The target is calmodulin-like isoform X1 from the mussel Mytilus, and the sequence used here may cover only part of the protein. Its binding site is mostly helical, with nonpolar leucines, methionines and phenylalanines alongside acidic residues and stretches of loop.

Target sequence: MTSADNLPLQYVTDPKEQLNLEFKEAFLMVDKTDTGIIPKTELGKCVRALGLNPPEIEISAIQATVDPEGNETIDYETFLSYVETKSKEVHPDDELREALRVFDRDDNGYISAEELKRMMLTSGESLTEEEADEMMKLADKEGNGRVNYDDFVNMMLSV

Starting design, a 63-residue minibinder with two helices: SRPLTREEFVDIFKRFIQDLMKELHKIEASGELEKMSEEERRDVADLKFFAKALMRRLYKILN

This is the structural model for those sequences.
């Protein structure tokens, strides 16, 4: 049985090695031919793929100090050093909160409960509609069809 | 309609994550990303990020 077919990468492996795989995958999301560099404008995308949300001024400062050719690019070694440091600072709850923001394209602090439920039911066939409904009942505390990020994170913490 | 037990919550959560990761891996392995629009590729990357964040959270809960 290969991990490529059925198993999640991270559940049973060394957390450090899992993080290293995730760092490389995030970088390669932009650096598709593995050249070892990415445009500075794509740094935020890679960083957010890892669950980090640094202020834009921090991203700009990093690029200004570590762009050795002035081409507004960042190499993998510089990226790796930065995300390793930031990953140690990130609390798991903040990581989940940032991950949920990818669904809030209007940046209003909410995601659609119906869209989240649909994703739960359409990503595979292992969940029933009743199970997804129970999860959404916990997440949609206001009963208005929208899930506040903090409420979803707190649901995860209270288990 | 009773509240979920911890065991039930973890089981549902684990199954959701496993389904999502399996589907994302299938998309990546099949070469479908090369046929997708830039917006669609961004959506796949966002879902992968989401699934990985959920998996790390589940790992913390179980340990």
């Amino acid at each position: 049985m290969t991990s490529a077919d059925n198993l999640p990468l991270q559940y049973v492996t060394d957390p450090k090695e899992q993080l290293n795989l995730e760092f490389k995958e995030a970088f390669l999301m932009v650096d598709k031919t593995d050249t070892g560099i990415i445009p500075k404008t794509e740094l935020g995308k890679c960083v957010r793929a890892l669950g980090l949300n640094p202020p834009e001024i921090e991203i700009s400062a990093i690029q200004a100090t570590v762009d050795p050719e002035g081409n507004e690019t960042i190499d993998y070694e510089t990226f790796l050093s930065y995300v390793e440091t930031k990953s140690k600072e990130v609390h798991p709850d903040d990581e989940l909160r940032e991950a949920l923001r990818v669904f809030d394209r209007d940046d209003n602090g909410y995601i659609s409960a119906e869209e989240l439920k649909r994703m739960m039911l359409t990503s595979g066939e292992s969940l029933t509609e009743e199970e997804a409904d129970e999860m959404m009942k916990l997440a949609d505390k206001e009963g208005n069809g929208r899930v506040n990020y903090d409420d979803f994170v707190n649901m995860m913490l209270s288990v | 309609s009773r509240p979920l037990t911890r065991e039930e919550f973890v089981d549902i959560f684990k199954r959701f994550i496993q389904d999502l990761m399996k589907e994302l891996h299938k998309i990546e392995a099949s070469g479908e990303l090369e046929k997708m629009s830039e917006e669609e590729r961004r959506d796949v990357a966002d879902l992968k990020f989401f699934a990985k964040a959920l998996m790390r959270r589940l790992y913390k809960i179980l340990n």

All structures and binding outcomes described here come from computation, and none has been measured. Each variant applies one or two substitutions to the current lead, the best binder up to that point.

## Variant 1: F16G+F49R

Two binder phenylalanines are replaced, F16 in helix 1 and F49 in helix 2. The starting design cannot be placed reliably on the target, so their contacts are unknown. The variant comes out behind in the prediction and is dropped. Its placement is also uncertain, and the loss of nonpolar surface is only a possible explanation.

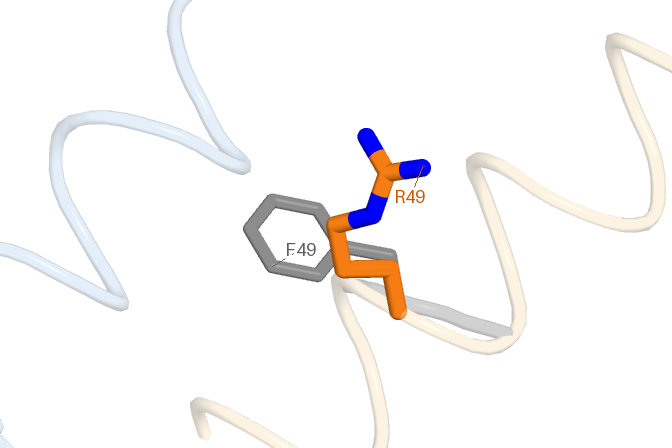
F49R, with the old binder overlaid on the new pose and no target residue near enough to draw; close-ups show old side chains in gray, new ones in orange and target residues in blue. Dashes in these pictures mark polar contacts in a single prediction; some don't hold up in repeat predictions, and the text doesn't count them.

## Variant 2: S1R+K48R

Arginine replaces S1 at the binder's N-terminus and K48 in helix 2, neither of which has known contacts. The prediction hardly moves, and the starting design remains the current lead. There is still no dependable pose to interpret.

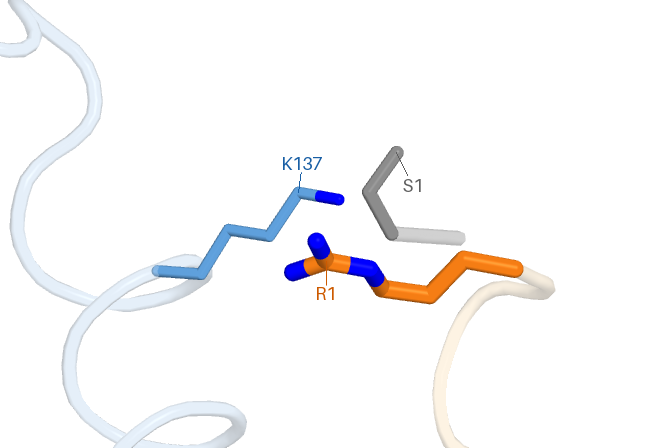
S1R near target K137, with the old binder overlaid on the new pose.

## Variant 3: F16L

Binder F16, its partners still undefined, becomes leucine, which is nonpolar but smaller and not aromatic. The predicted effect is negative, so phenylalanine stays. With neither complex reliably modelled, contacts cannot explain the result.

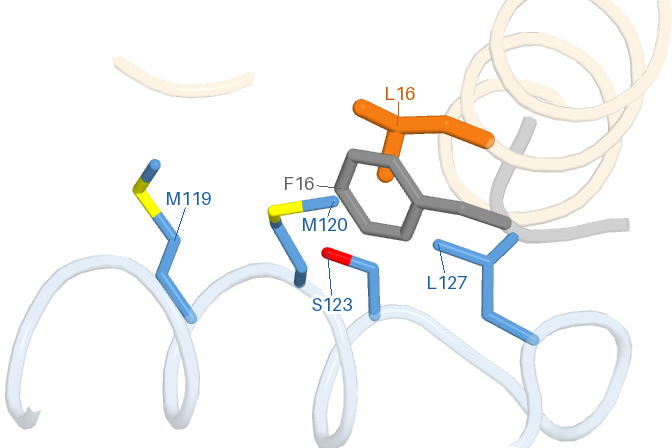
F16L with target M119, M120, S123 and L127.

## Variant 4: R57F

Late in helix 2, the charged R57, which has no assignable contacts, gives way to phenylalanine. The modelled interaction gets stronger, and this variant becomes the current lead. The binder now has a defined pose, with F57 against target P92, D93, L96, M156 and L157. This patch is largely nonpolar and probably suits an aromatic ring better than a charge that is costly to bury.

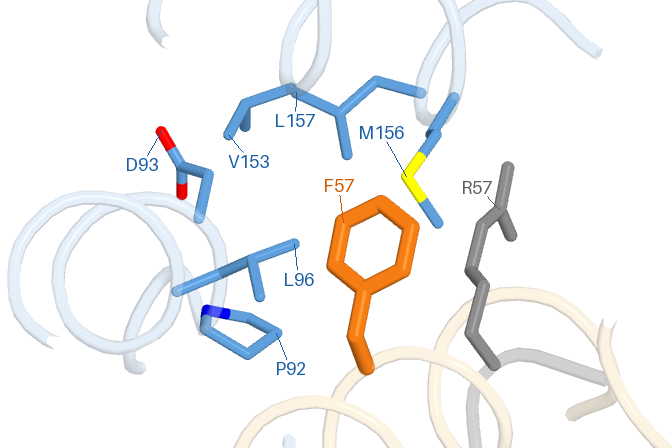
R57F among target P92, D93, L96, V153, M156 and L157.

## Variant 5: L54G+K60Y

Both substitutions lie in helix 2, where L54 rests on target L96 and K60 on target P92. The pair comes out far ahead in the prediction and is carried forward. G54 only grazes target L96, while Y60 keeps the contact with P92. Elsewhere, binder L4 reaches target M135, R6 shifts from target V159 to M156, and F9 loses V159. A ring may cover the proline better than lysine does, and removing the leucine may let the helices settle differently, but the two effects cannot be separated.

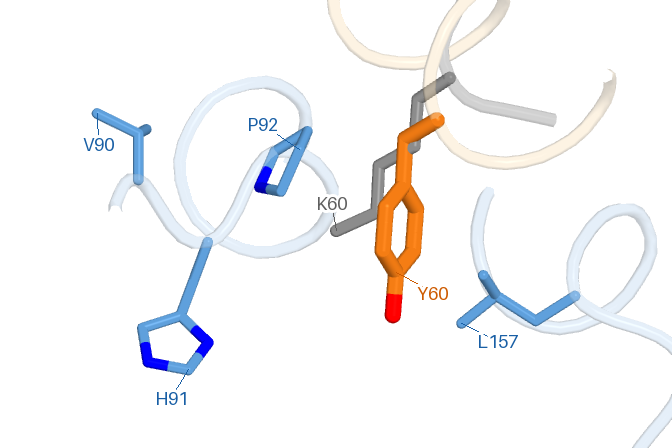
K60Y beside target V90, H91, P92 and L157.

## Variant 6: M21Y

M21 in helix 1, which only brushes target Q18, becomes tyrosine. The modelled interaction is about as strong as before, and methionine is retained. Y21 lies against target Q18 and hydrogen-bonds to E22, while binder K14 replaces Y59 as a partner of target P15. The new hydrogen bond may do little more than replace bonds to water.

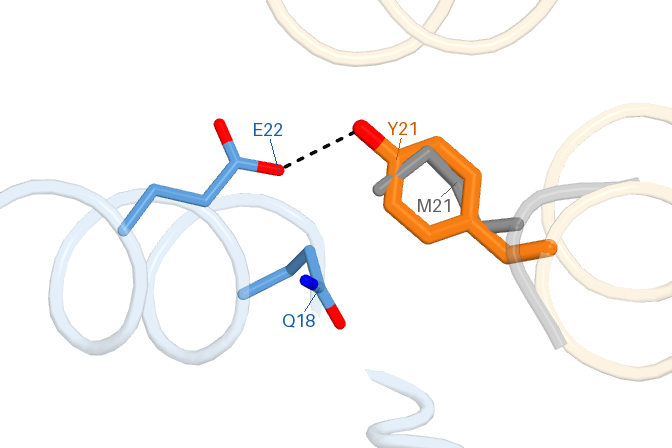
M21Y with target Q18 and E22.

## Variant 7: H25T

Threonine replaces H25, a helix 1 residue that leans on target Q10. The predicted effect is neutral, leaving the current lead in place. T25 has no lasting target contact, and binder Q18 and L58 lose their links to target T13 and P15, respectively. These contacts near the target's N-terminus seem to contribute little.

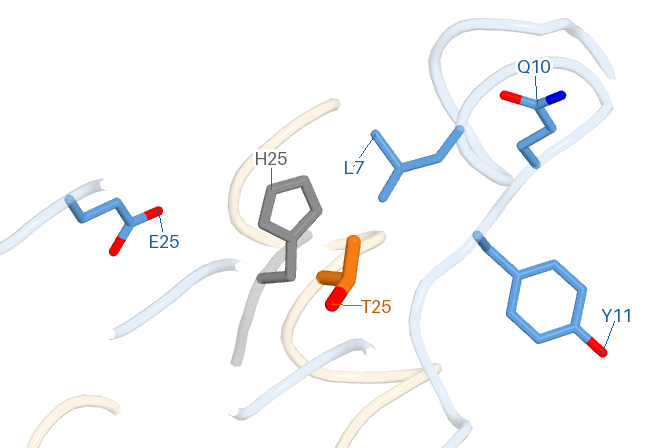
H25T with target L7, Q10, Y11 and E25.

## Variant 8: F16G+Q18R

In helix 1, F16 sits against target L116, M119, M120 and S123, while Q18 touches target T13 and hydrogen-bonds to its backbone. With glycine and arginine in their places, the modelled interaction gets stronger, and both substitutions join the current lead.

G16 makes only glancing contact with target M120 and L127, and R18 hydrogen-bonds to target S126. Binder F13 now reaches target M120, while D19 trades packing against target S123 and G124 for hydrogen bonds to T122 and the L127 backbone. Helix 1 may be fitting more closely against this target loop, though neither substitution can be credited alone. F16G is also part of variant 1, which falls behind, so its effect may depend on the rest of the binder.

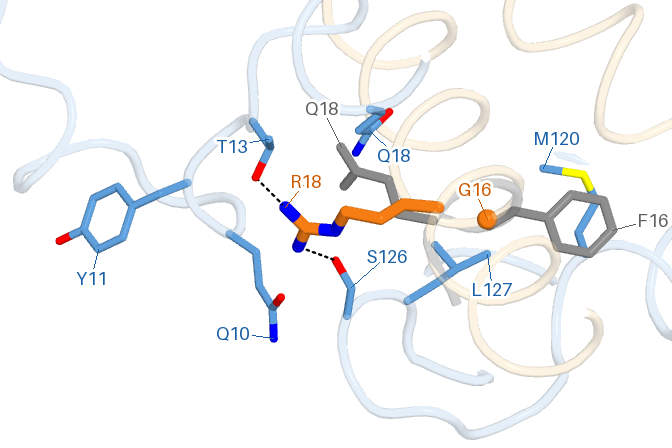
F16G+Q18R with target Q10, Y11, T13, Q18, M120, S126 and L127.

## Variant 9: R18P+A53K

Proline replaces R18, the helix 1 partner of target S126, and lysine replaces A53, which faces target E95 and L96 from helix 2. In the prediction this variant falls behind, and it is set aside. P18 touches target T13 instead, and binder D19 loses its bond to the target L127 backbone while gaining others in that loop. K53 adds contact with target A99 and a salt bridge to E95. Proline lacks the backbone NH that a helix uses for hydrogen bonding, so it is a likely cause, although crowding by the lysine is also possible.

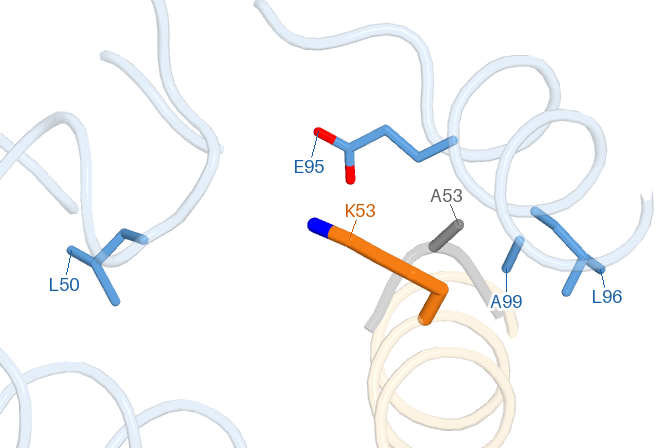
A53K with target L50, E95, L96 and A99.

## Variant 10: R6I+F50W

R6, early in helix 1, touches target M156, and F50 in helix 2 lies among target L96, L100, M119 and M120. Changing them to isoleucine and tryptophan leaves the prediction about level, and neither is kept. I6 meets target M155 and V159. W50 retains the phenylalanine's partners, adds target A99 and L116, and hydrogen-bonds to the M119 backbone. Phenylalanine may already cover this patch well enough, or the two substitutions may offset each other.

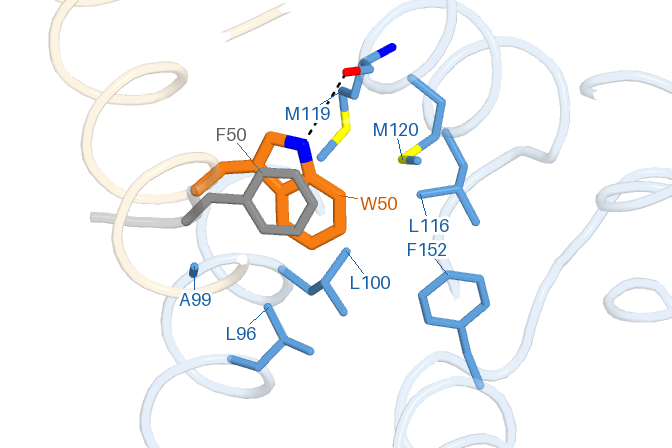
F50W among target L96, A99, L100, L116, M119, M120 and F152.

## Variant 11: F50V

The same binder F50, in its cluster of target leucines and methionines, now shrinks to valine. Predicted binding stays much the same, and the current lead stands. V50 keeps target L100 and M119 and exchanges L96 and M120 for A99 and F103. Together with the tryptophan result, this suggests that the patch accepts nonpolar side chains of quite different sizes, perhaps helped by its flexible methionines.

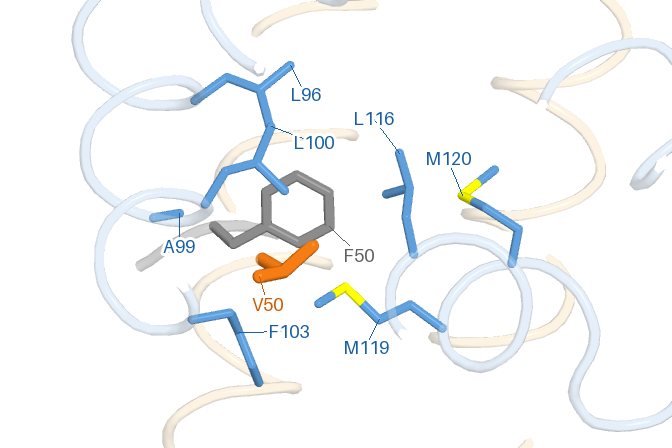
F50V among target L96, A99, L100, F103, L116, M119 and M120.

## Variant 12: P3K+Y60F

P3, in the binder's N-terminal loop, has no persistent target partner, while Y60 in helix 2 covers target P92. The variant comes out roughly even in the prediction and is not adopted. K3 reaches target L138, and F60 stays on P92. The tyrosine hydroxyl appears dispensable for that contact.

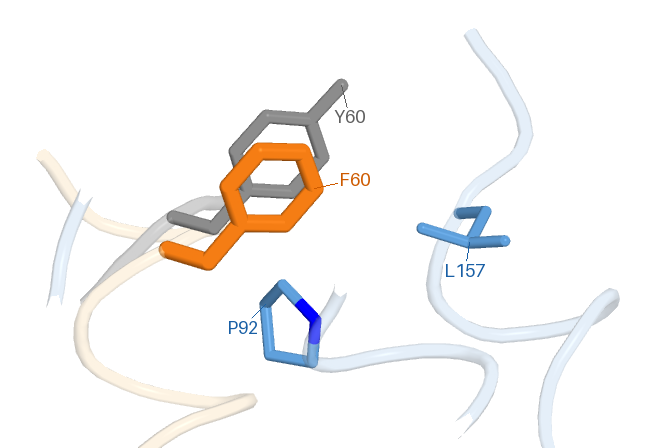
Y60F beside target P92 and L157.

## Variant 13: R56L

Leucine replaces R56 in helix 2, which forms a salt bridge with target E95 and a hydrogen bond to the target L50 backbone. The modelled interaction holds steady, so arginine remains. L56 settles against target S87 and P92, and binder R18 and M55 pick up target T13 and P15, respectively. The added packing plausibly compensates for the lost polar bonds.

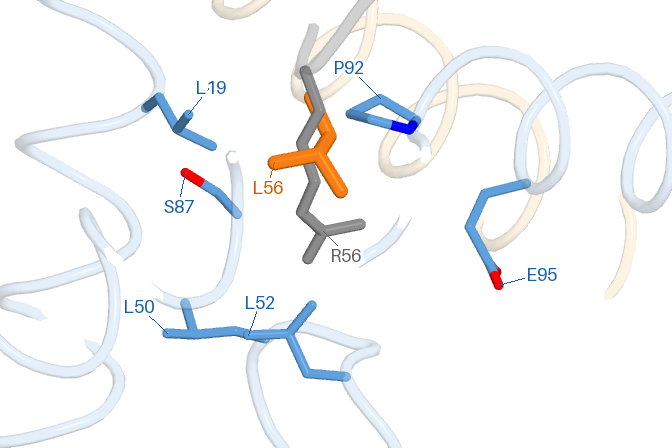
R56L with target L19, L50, L52, S87, P92 and E95.

## Variant 14: D11P+K52R

D11 in helix 1 makes no regular contact with the target. K52 in helix 2 touches target E22 and L50 and hydrogen-bonds to the A49 backbone. Substituting proline and arginine has a negative predicted effect, and both are discarded. P11 also lacks a target partner, while R52 forms a salt bridge with target E22 and bonds to the L50 backbone. These contacts do not explain the decline. Proline may distort helix 1, but it is not tested alone.

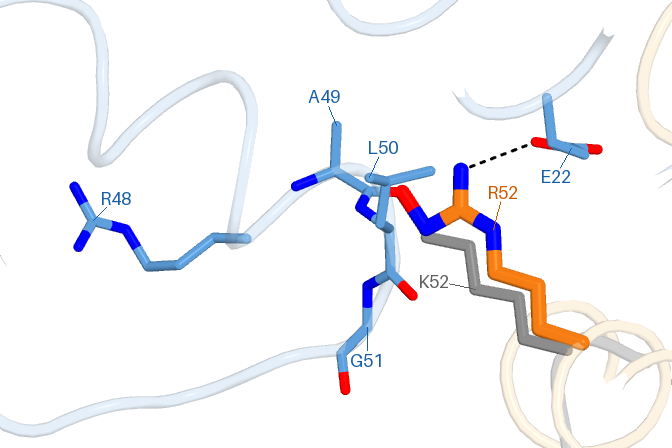
K52R with target E22, R48, A49, L50 and G51.

## Variant 15: K48I

Isoleucine takes the place of K48, a helix 2 residue with no consistent target contact. The prediction is essentially unchanged, and lysine stays. I48 finds no partner either, though a few contacts shift elsewhere. As with arginine in variant 2, the side chain here seems to matter little to the interface.

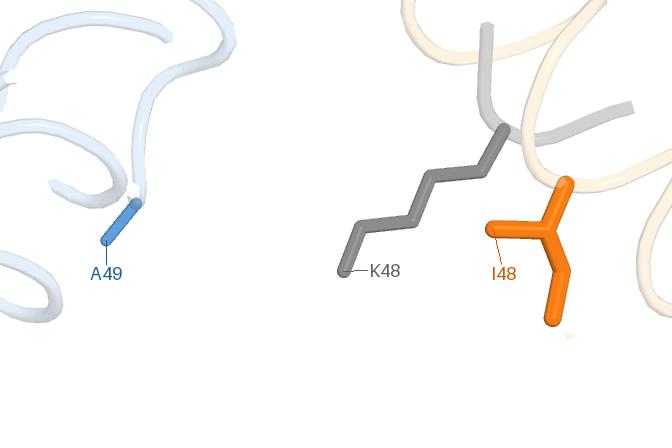
K48I near target A49.

## Variant 16: R6I+G16V

Both substitutions fall in helix 1, where R6 contacts target M156 and G16 just skims target M120 and L127. The modelled interaction gets weaker, and the current lead is kept. I6 again meets target M155 and V159. V16 presses on target M120 and L127, but binder I12, F13 and R15 lose their packing against target E131, M120 and S126, respectively. Since R6I is also part of a neutral pair, valine is the likelier cause. Its branched side chain may disturb how the helix sits against the target loop.

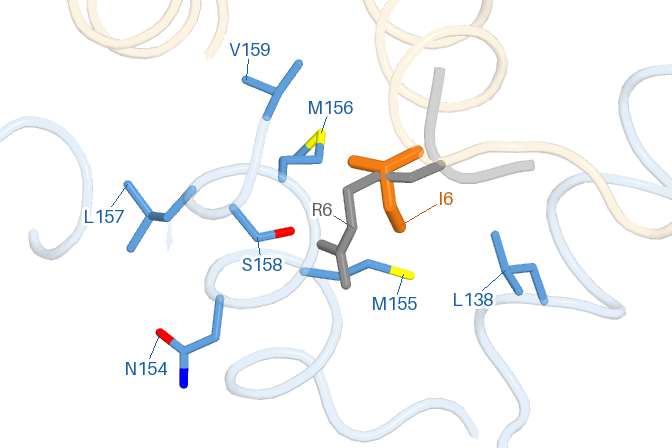
R6I with target L138, N154, M155, M156, L157, S158 and V159.

## Variant 17: F49R+Y60F

In helix 2, F49 lies on target A99 and V102, and Y60 on target P92. With arginine and phenylalanine there, the variant is neither ahead nor behind in the prediction, and it is not carried forward. R49 keeps target A99 but loses V102, and F60 remains on P92. Position 49 apparently does not need a ring in this pose, perhaps because the nonpolar stem of arginine supplies some packing.

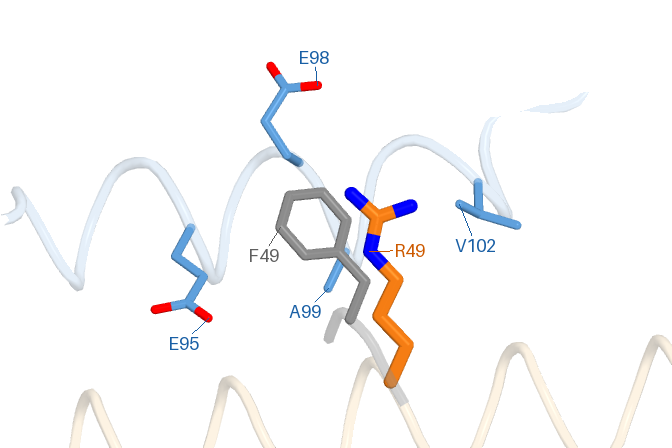
F49R with target E95, E98, A99 and V102.

## The overall best design

Variant 8 is the best of the series and comes out far ahead of the starting design in the prediction. It carries F16G+Q18R+L54G+R57F+K60Y, and its interface is modelled with confidence.

Final sequence: SRPLTREEFVDIFKRGIRDLMKELHKIEASGELEKMSEEERRDVADLKFFAKAGMRFLYYILN

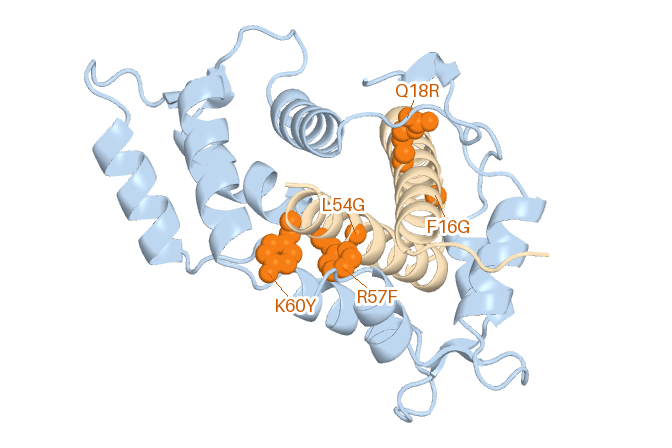
The whole final complex, with the target in pale blue, the binder in pale orange and the side chains that differ from the start as orange spheres.

## What this target wants from a binder

The predictions favor two helices that present nonpolar side chains to the target's methionine- and leucine-rich surface. The clearest preference is for phenylalanine over arginine at binder position 57, against target P92, L96 and M156. Also favored is glycine at 54 together with an aromatic ring at 60, where tyrosine and phenylalanine both serve. Position 50 accepts nonpolar residues from valine to tryptophan.

In helix 1, F9, I12 and F13 together cover target M120, L127, M135, F152 and M156, although no variant tests them. Polar residues line the neighboring target loop: binder R15, R18 and D19 hydrogen-bond to it, K22 and K26 pair with target E125, and R15 also pairs with target E131. Once the helix 2 substitutions are in place, the predictions favor glycine at 16 combined with arginine at 18, whereas the starting design fares better with F16.

The predictions argue against proline within helix 1 and valine at 16, though each appears only alongside another substitution. Extra contacts alone are a poor guide, since several variants add hydrogen bonds or salt bridges without any predicted gain. The substitutions tried at binder positions 21, 25, 48 and 56 make little difference to the modelled interaction.